The target was tRNA(Ile)-lysidine synthase from Cupriavidus, or possibly one domain of it, and the binder was an antibody Fv.

Target sequence: MRLDWRGEARIVVPAWRGELHFFRDDTFGVPEAVLRQPLRLAARSGGERIVLRPGGPARALKQACQEAGIPAWRRAWLPLLWSGDTLVLAAGLGMHRRWPDAPAAPRWRVEWHARPPSVAMAPH

Starting antibody: VH: EVQLVESGGGLVQPGGSLRLSCAASGFTFSDYWMHWVRQAPGKGLEWVASIYPSSGSTYYADSVKGRFTISADTSKNTAYLQMNSLRAEDTAVYYCARDNGAAFAYWGQGTLVTVSS VL: DIQMTQSPSSLSASVGDRVTITCRASQRGYDIDSLAWYQQKPGKAPKLLIYSAYDLQSGVPSRFSGSRSGTDFTLTISSLQPEDFATYYCQQKYYPPYWTFGQGTKVEIK

Predicted structure:
């Protein structure tokens, strides 16, 4: 699924039952230039890696989900935000935090917000 | 040098109205979420309202929804809190705060609102 | 509604002690590490210490640290100093976004 960010505070994604929210964050945020490129929201396909901590190692996404207690059935449908071949966000885990060649500012925190259950539970 | 200065607090009767201002400087005002947080005397912190000035998106705590309106004037680098139908439980020090993406990194010194007959 | 429960509500400790404060969310936030810690001294505005559960705000002494286990978050002061006498609040962000604070923990120096 393709998306374009034009500086909005949020992008509603009904097909994925959620929203992307954006907050200015010049310390650990995603560089604006990365977000201004064509974006892609996709499910896991395997082999993804992400840096979730400043100065931390790149981690296999599967292992990060396991350590976070994300169930196996949810990992298959976990929304991932891409800018080209760069993983920007793994929903529920956080943003990629290593941007060595990017300007210090402006940067943006990107969050995925699943639509909360508000009434009856969906059947399985 | 981020600075936030609240003003407009005072004594008001129940049912009355008051408008608070938060003058901001030292950052690109339209790019940052702005928040109002209140603290009743001897009590904890309570989030009240938030705005993203660039889009005008607003969010309110249930305790104030329908009575308070947050707004921003980007030409004046100022956020506002219009408080209507004031009640005694609205008595508090009101802070404005600027978001850093994850939390409220910068705070003003607060302005006192007293709702009393 | 998400509620943040802090414990203890108050404590007394001596200079040099290791102090821990716990914050529990009644529901999961949007992110696993979505929690902040603030310090507030009497008559002053709150000051951000920790955000994203682990990240130290610029200018905050390294004796402050944060951690998470499940939905339980902990603020640790490794060696309490006289200037650390204050009330501490946790805060979580949750959809759509809304923000909620814990009730506070008062730290008194013996």
């Amino acid at each position: 699924m393709r998306l374009d960010w034009r500086g909005e505070a949020r992008i509603v994604v009904p097909a994925w039952r959620g929203e992307l929210h954006f907050f200015r964050d010049d310390t650990f945020g995603v560089p604006e230039a990365v977000l201004r490129q064509p974006l892609r929201l996709a499910a896991r396909s395997g082999g993804e890696r992400i840096v979730l901590r400043p100065g931390g190692p790149a981690r296999a996404l599967k292992q990060a989900c396991q350590e976070a207690g994300i169930p196996a059935w949810r990992r298959a449908w976990l929304p991932l935000l891409w800018s080209g071949d760069t993983l920007v966000l793994a929903a529920g885990l956080g943003m990629h935090r290593r941007w060595p060649d990017a300007p210090a500012a402006p940067r943006w925190r990107v969050e995925w917000h699943a639509r909360p259950p508000s009434v009856a539970m969906a059947p399985h | 040098e981020v600075q936030l200065v609240e003003s407009g607090g005072g004594l008001v009767q129940p049912g009355g109205s008051l408008r608070l201002s938060c003058a901001a400087s030292g950052f690109t005002f339209s790019d940052y979420w702005m928040h109002w947080v209140r603290q009743a005397p001897g009590k904890g912190l309570e989030w009240v309202a938030s705005i993203y000035p660039s889009s005008g998106s607003t969010y309110y705590a249930d305790s104030v929804k329908g009575r308070f309106t947050i707004s921003a004037d980007t030409s004046k680098n100022t956020a506002y809190l219009q408080m209507n139908s004031l009640r005694a439980e609205d008595t508090a020090v009101y802070y404005c705060a600027r978001d850093n993406g994850a939390a409220f990194a910068y705070w003003g010194q607060g302005t006192l609102v007293t709702v009393s007959s | 509604d998400i509620q943040m429960t802090q414990s203890p509500s108050s404590l007394s400790a001596s200079v040099g002690d290791r102090v821990t404060i716990t914050c529990r969310a009644s529901q999961r936030g949007y992110d696993i590490d979505s929690l902040a810690w603030y310090q507030q001294k009497p008559g002053k505005a709150p000051k951000l210490l920790i955000y994203s559960a682990y990240d130290l705000q610029s200018g905050v002494p390294s004796r402050f640290s944060g951690s998470r286990s499940g939905t339980d978050f902990t603020l640790t002061i490794s060696s309490l100093q006289p200037e650390d006498f204050a009330t501490y609040y946790c805060q979580q962000k949750y959809y759509p976004p809304y923000w909620t604070f814990g009730q506070g923990t008062k730290v008194e120096i013996k």

The site spanned strands bearing H21, F23, R24, R109, E111 and H113, together with nearby loop residues such as F28 and R97. Numbering runs sequentially along each chain; antibody residues are marked heavy or light, and unmarked ones are the target's. All structures and binding changes came from a computer model's assessment of predicted interfaces, with nothing measured. Each step was compared with the parent, the best design up to then.

The first variant, heavy Y52D with light Y51W, was set against the parent, and its predicted binding was far inferior. Heavy Y52 had rested against A9, and light Y51, a framework residue, against F28. One ring became a short acid and the other grew, but the model could not place the variant reliably, leaving the cause unresolved.

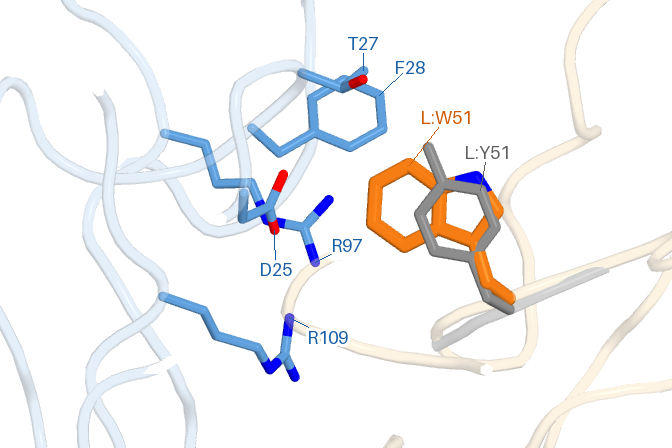
Light Y51W is overlaid on the earlier pose near D25, T27, F28, R97 and R109, with the old side chain gray, the new one orange and target residues blue. Each close-up shows one of several predicted models, with close polar atoms joined by dashes; the text counts only contacts that most of the models share.

Assessment of heavy Y32Q placed it probably below the parent in predicted binding. In CDR-H1, the tyrosine had lain against R24 and hydrogen-bonded to D26. Glutamine touched F23 instead, and the antibody moved, losing the heavy D31 salt bridge to R24 and the heavy W33 hydrogen bond to the F22 backbone. A ring beside R24 may have helped hold the loop in place.

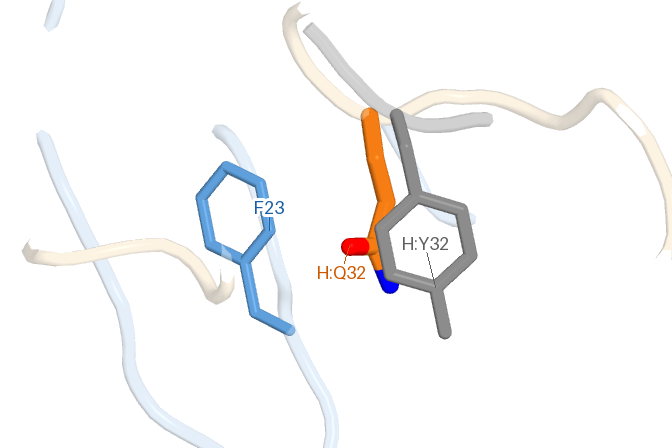
Heavy Y32Q is shown near F23, with the old binder superimposed on the new pose.

Predicted binding with light S52K worsened sharply. This CDR-L2 serine had only grazed R97 and R109. No dependable pose emerged for the variant, but a long, positive side chain beside these arginines plausibly brought repulsion and crowding.

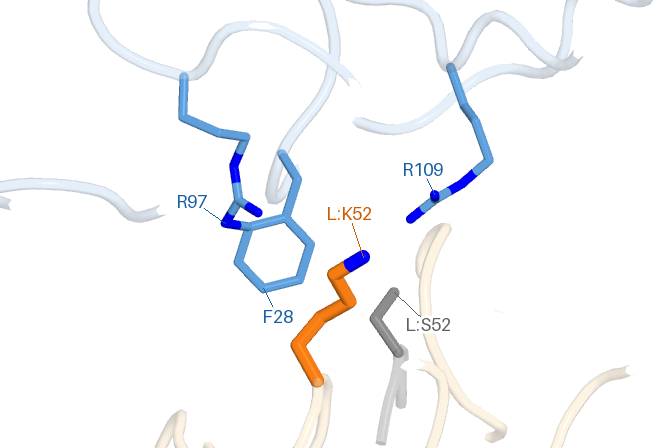
Light S52K is shown with F28, R97 and R109.

With heavy Y32F and heavy D99I, the modelled complex seemed far more loosely bound. Phenylalanine lacked the hydroxyl suited to bonding with D26, while isoleucine removed a CDR-H3 charge that had been only marginally in contact with F23. The variant's placement was uncertain, and neither replacement could be singled out.

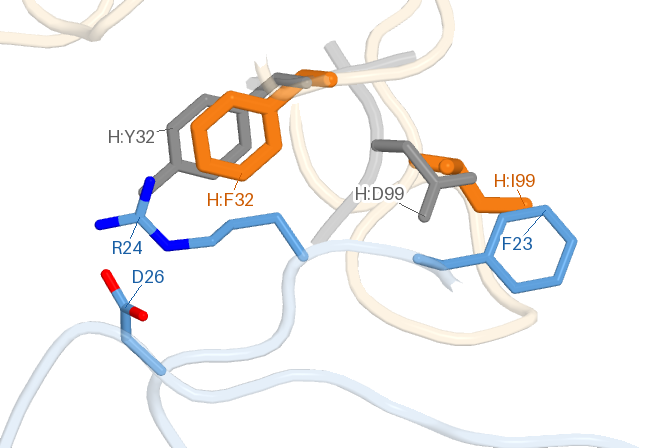
Heavy Y32F and heavy D99I are shown with F23, R24 and D26.

The antibody with light D55S was expected to bind much less avidly than the parent. The CDR-L2 aspartate had leaned on F28 and formed a salt bridge with R97. Serine offered neither the charge nor as much surface, either of which might have mattered, though no trustworthy pose was available to tell.

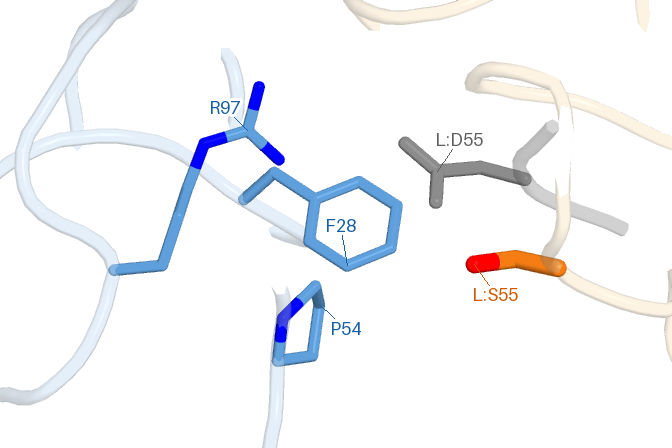
Light D55S is shown with F28, P54 and R97.

Set against the parent, light P97L proved far superior in predicted binding and became the new parent. The CDR-L3 proline had touched H21; leucine kept that contact and also reached F23. Its longer, branched side chain probably buried more of the hydrophobic surface on this strand.

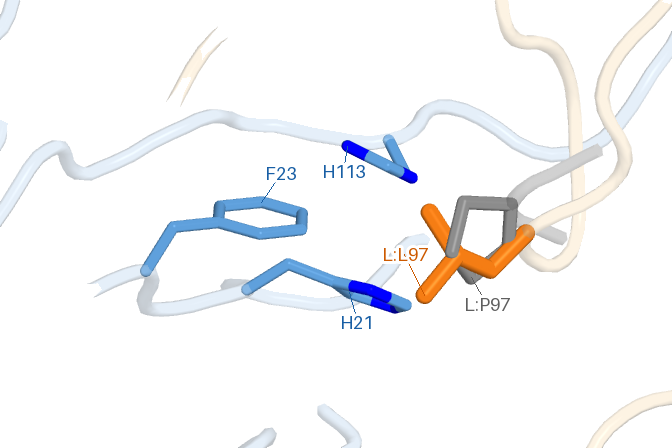
Light P97L is shown with H21, F23 and H113.

The model placed heavy A102G above the parent, and it too was carried forward. The CDR-H3 alanine had pressed against R109, whereas glycine merely brushed F23. Elsewhere, light Y51 gained a hydrogen bond to D25, and light R68 and light K93 met A68 and H113, respectively, while light Y30, D31 and I32 lost contacts. Removing the methyl group may have let the light chain settle differently.

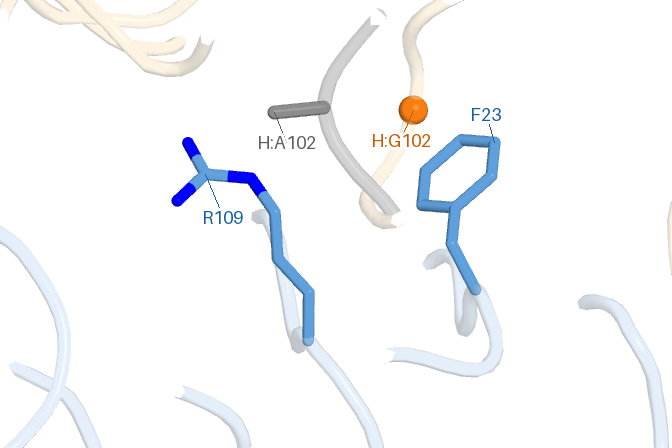
Heavy A102G is shown with F23 and R109.

Modelled binding with heavy G101W and light Y51K fell steeply. The backbone of heavy G101 had hydrogen-bonded to R109 and to the R24 backbone, a close approach that probably left little room for tryptophan. Lysine removed the ring that had engaged D25 and F28. Either could have been responsible, and no credible pose was found.

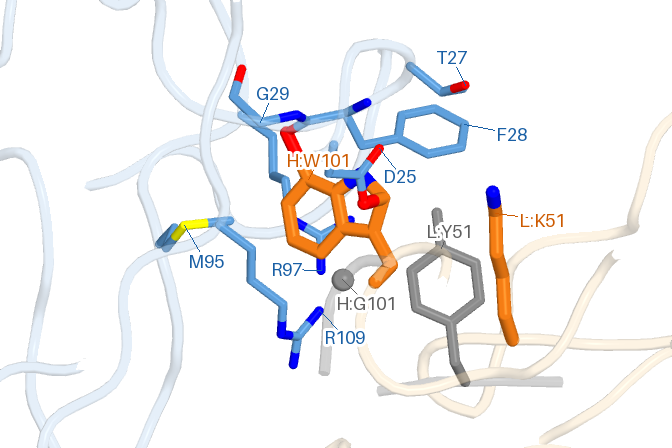
Heavy G101W and light Y51K are shown with D25, T27, F28, G29, M95, R97 and R109.

With light P96I, the predicted complex seemed about as tightly bound, and the parent was retained. This CDR-L3 position traded a backbone hydrogen bond to H21 for one to H113. Light Y30 gained bonds to R109 and E111, while heavy G101 lost its bond to R109, so gains and losses apparently balanced.

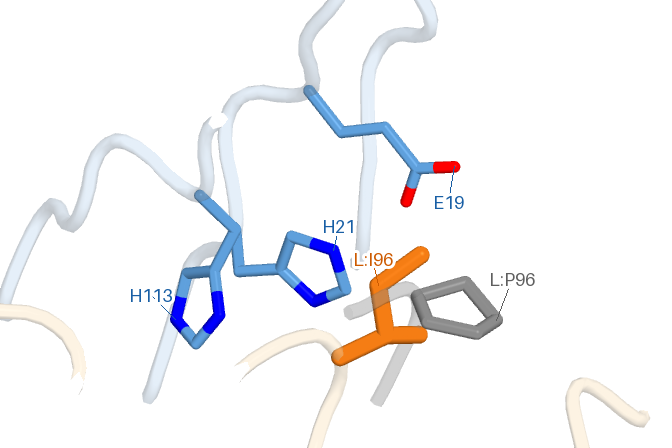
Light P96I is shown with E19, H21 and H113.

The antibody with heavy Y32W and light Y95F was predicted to bind more avidly than the parent, and succeeded it. Tryptophan lay against R24 as tyrosine had, offering a broader ring to the arginine. In CDR-L3, phenylalanine kept the contacts with E19 and H113 through P116, suggesting that the hydroxyl was dispensable. Light G70 gained a backbone hydrogen bond with A68, and heavy G101 lost its bond to R109. The credit could not be divided between the replacements.

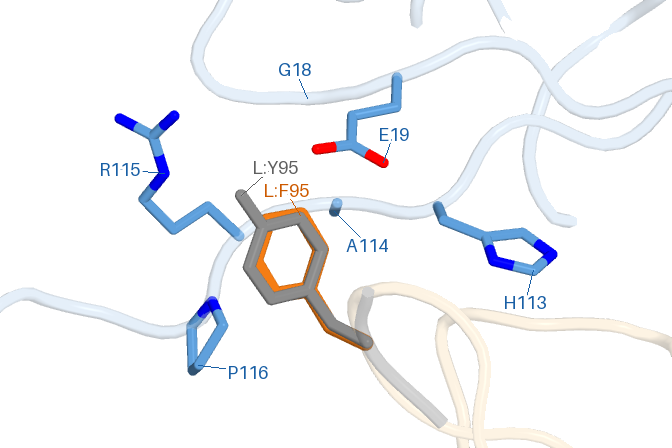
Light Y95F is shown with G18, E19, H113, A114, R115 and P116.

Compared with this parent, heavy G101F with light Y51F was far inferior in computed binding. The antibody shifted, and neither phenylalanine held a consistent contact with the target. The glycine's backbone bond with R24 disappeared, as did the tyrosine's contacts with D25 and F28. Added bulk in CDR-H3, the missing hydroxyl, or both may have dislodged it.

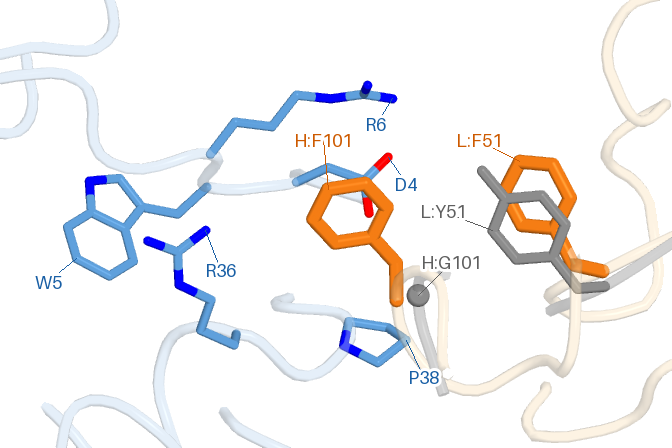
Heavy G101F and light Y51F are shown near D4, W5, R6, R36 and P38, with the old binder superimposed on the new pose.

Evaluation of heavy W32Y with heavy G102A, both returns to starting residues, put predicted binding below the parent's. Tyrosine still met R24 and alanine regained R109, but the antibody moved, and the hydrogen bonds from heavy W33 and heavy G101 to the target's backbone were lost. This agreed with the earlier benefit of glycine, without isolating the tryptophan's share.

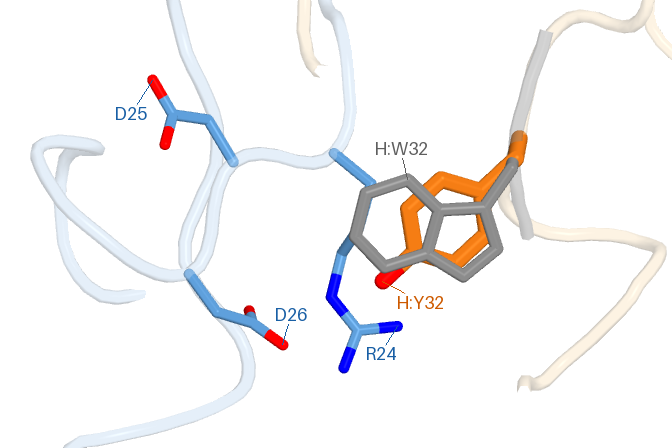
Heavy W32Y is shown with R24, D25 and D26.

Predicted binding with light D55L held, and the parent stayed. Leucine gave up the salt bridge to R97 but kept F28 and added P54, while light Y54 gained a hydrogen bond to the L52 backbone and heavy G101 one to R109. The charge was therefore not essential here. Hydrophobic contact may have compensated in a way serine could not, although serine had been tried in an earlier parent.

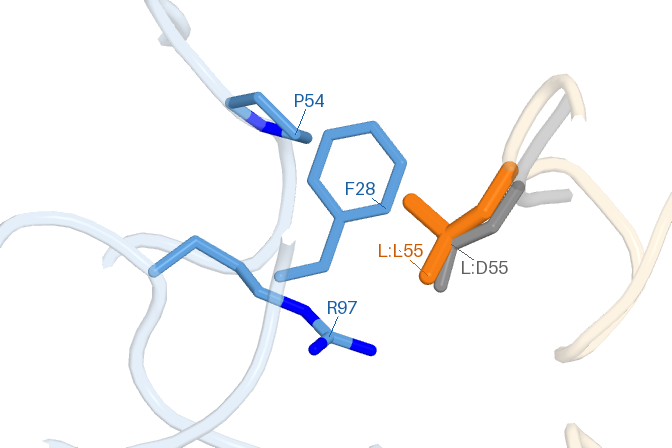
Light D55L is shown with F28, P54 and R97.

With heavy W33V and light P96Q, the modelled complex seemed much more loosely bound and adopted a different arrangement. The CDR-H1 tryptophan had touched A9 and F23 and hydrogen-bonded to the F22 backbone; valine retained only F23. Glutamine met M121, without the proline's backbone bonds to H21 and H113. Losing the indole was a plausible cause, but it was never tested alone.

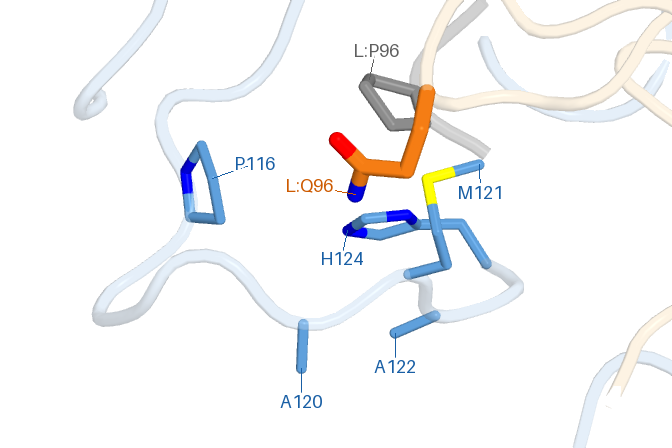
Light P96Q is shown near P116, A120, M121, A122 and H124, with the old binder superimposed on the new pose.

The best design overall carried heavy Y32W, heavy A102G, light Y95F and light P97L. It was predicted to bind far better than the starting antibody, with a confidently modelled interface.

Final antibody: VH: EVQLVESGGGLVQPGGSLRLSCAASGFTFSDWWMHWVRQAPGKGLEWVASIYPSSGSTYYADSVKGRFTISADTSKNTAYLQMNSLRAEDTAVYYCARDNGGAFAYWGQGTLVTVSS VL: DIQMTQSPSSLSASVGDRVTITCRASQRGYDIDSLAWYQQKPGKAPKLLIYSAYDLQSGVPSRFSGSRSGTDFTLTISSLQPEDFATYYCQQKYFPLYWTFGQGTKVEIK

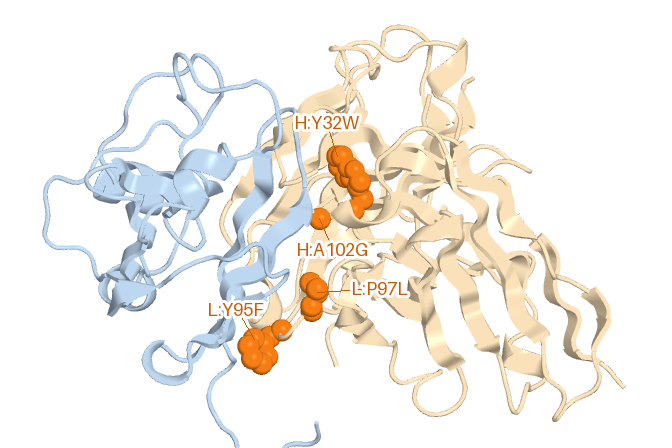
The whole final complex is shown with the target pale blue, the binder pale orange and side chains that differ from the start as orange spheres.

For this target, the predictions favored hydrophobic and aromatic cover along the strand from H21 to R24: leucine at light 97 over H21 and F23, a ring at heavy 32 against R24, and tryptophan at heavy 33 bonding to the F22 backbone. They favored glycine at heavy 102 and were consistent with keeping glycine at heavy 101, tyrosine at light 51 beside D25 and F28, and a ring at light 95 along H113 to P116. Salt bridges from heavy D31 to R24, light D33 to R109 and light K93 to E111 completed the interface, though those residues were never varied. Light 55 accepted aspartate or leucine beside F28, and light 96 proline or isoleucine.

The predictions argued against lysine at light 52 near the arginines, serine at light 55 and probably glutamine at heavy 32. Bulky rings at heavy 101 and replacements of light Y51 or heavy W33 also looked unfavorable, with the caution that each was tried only alongside another change.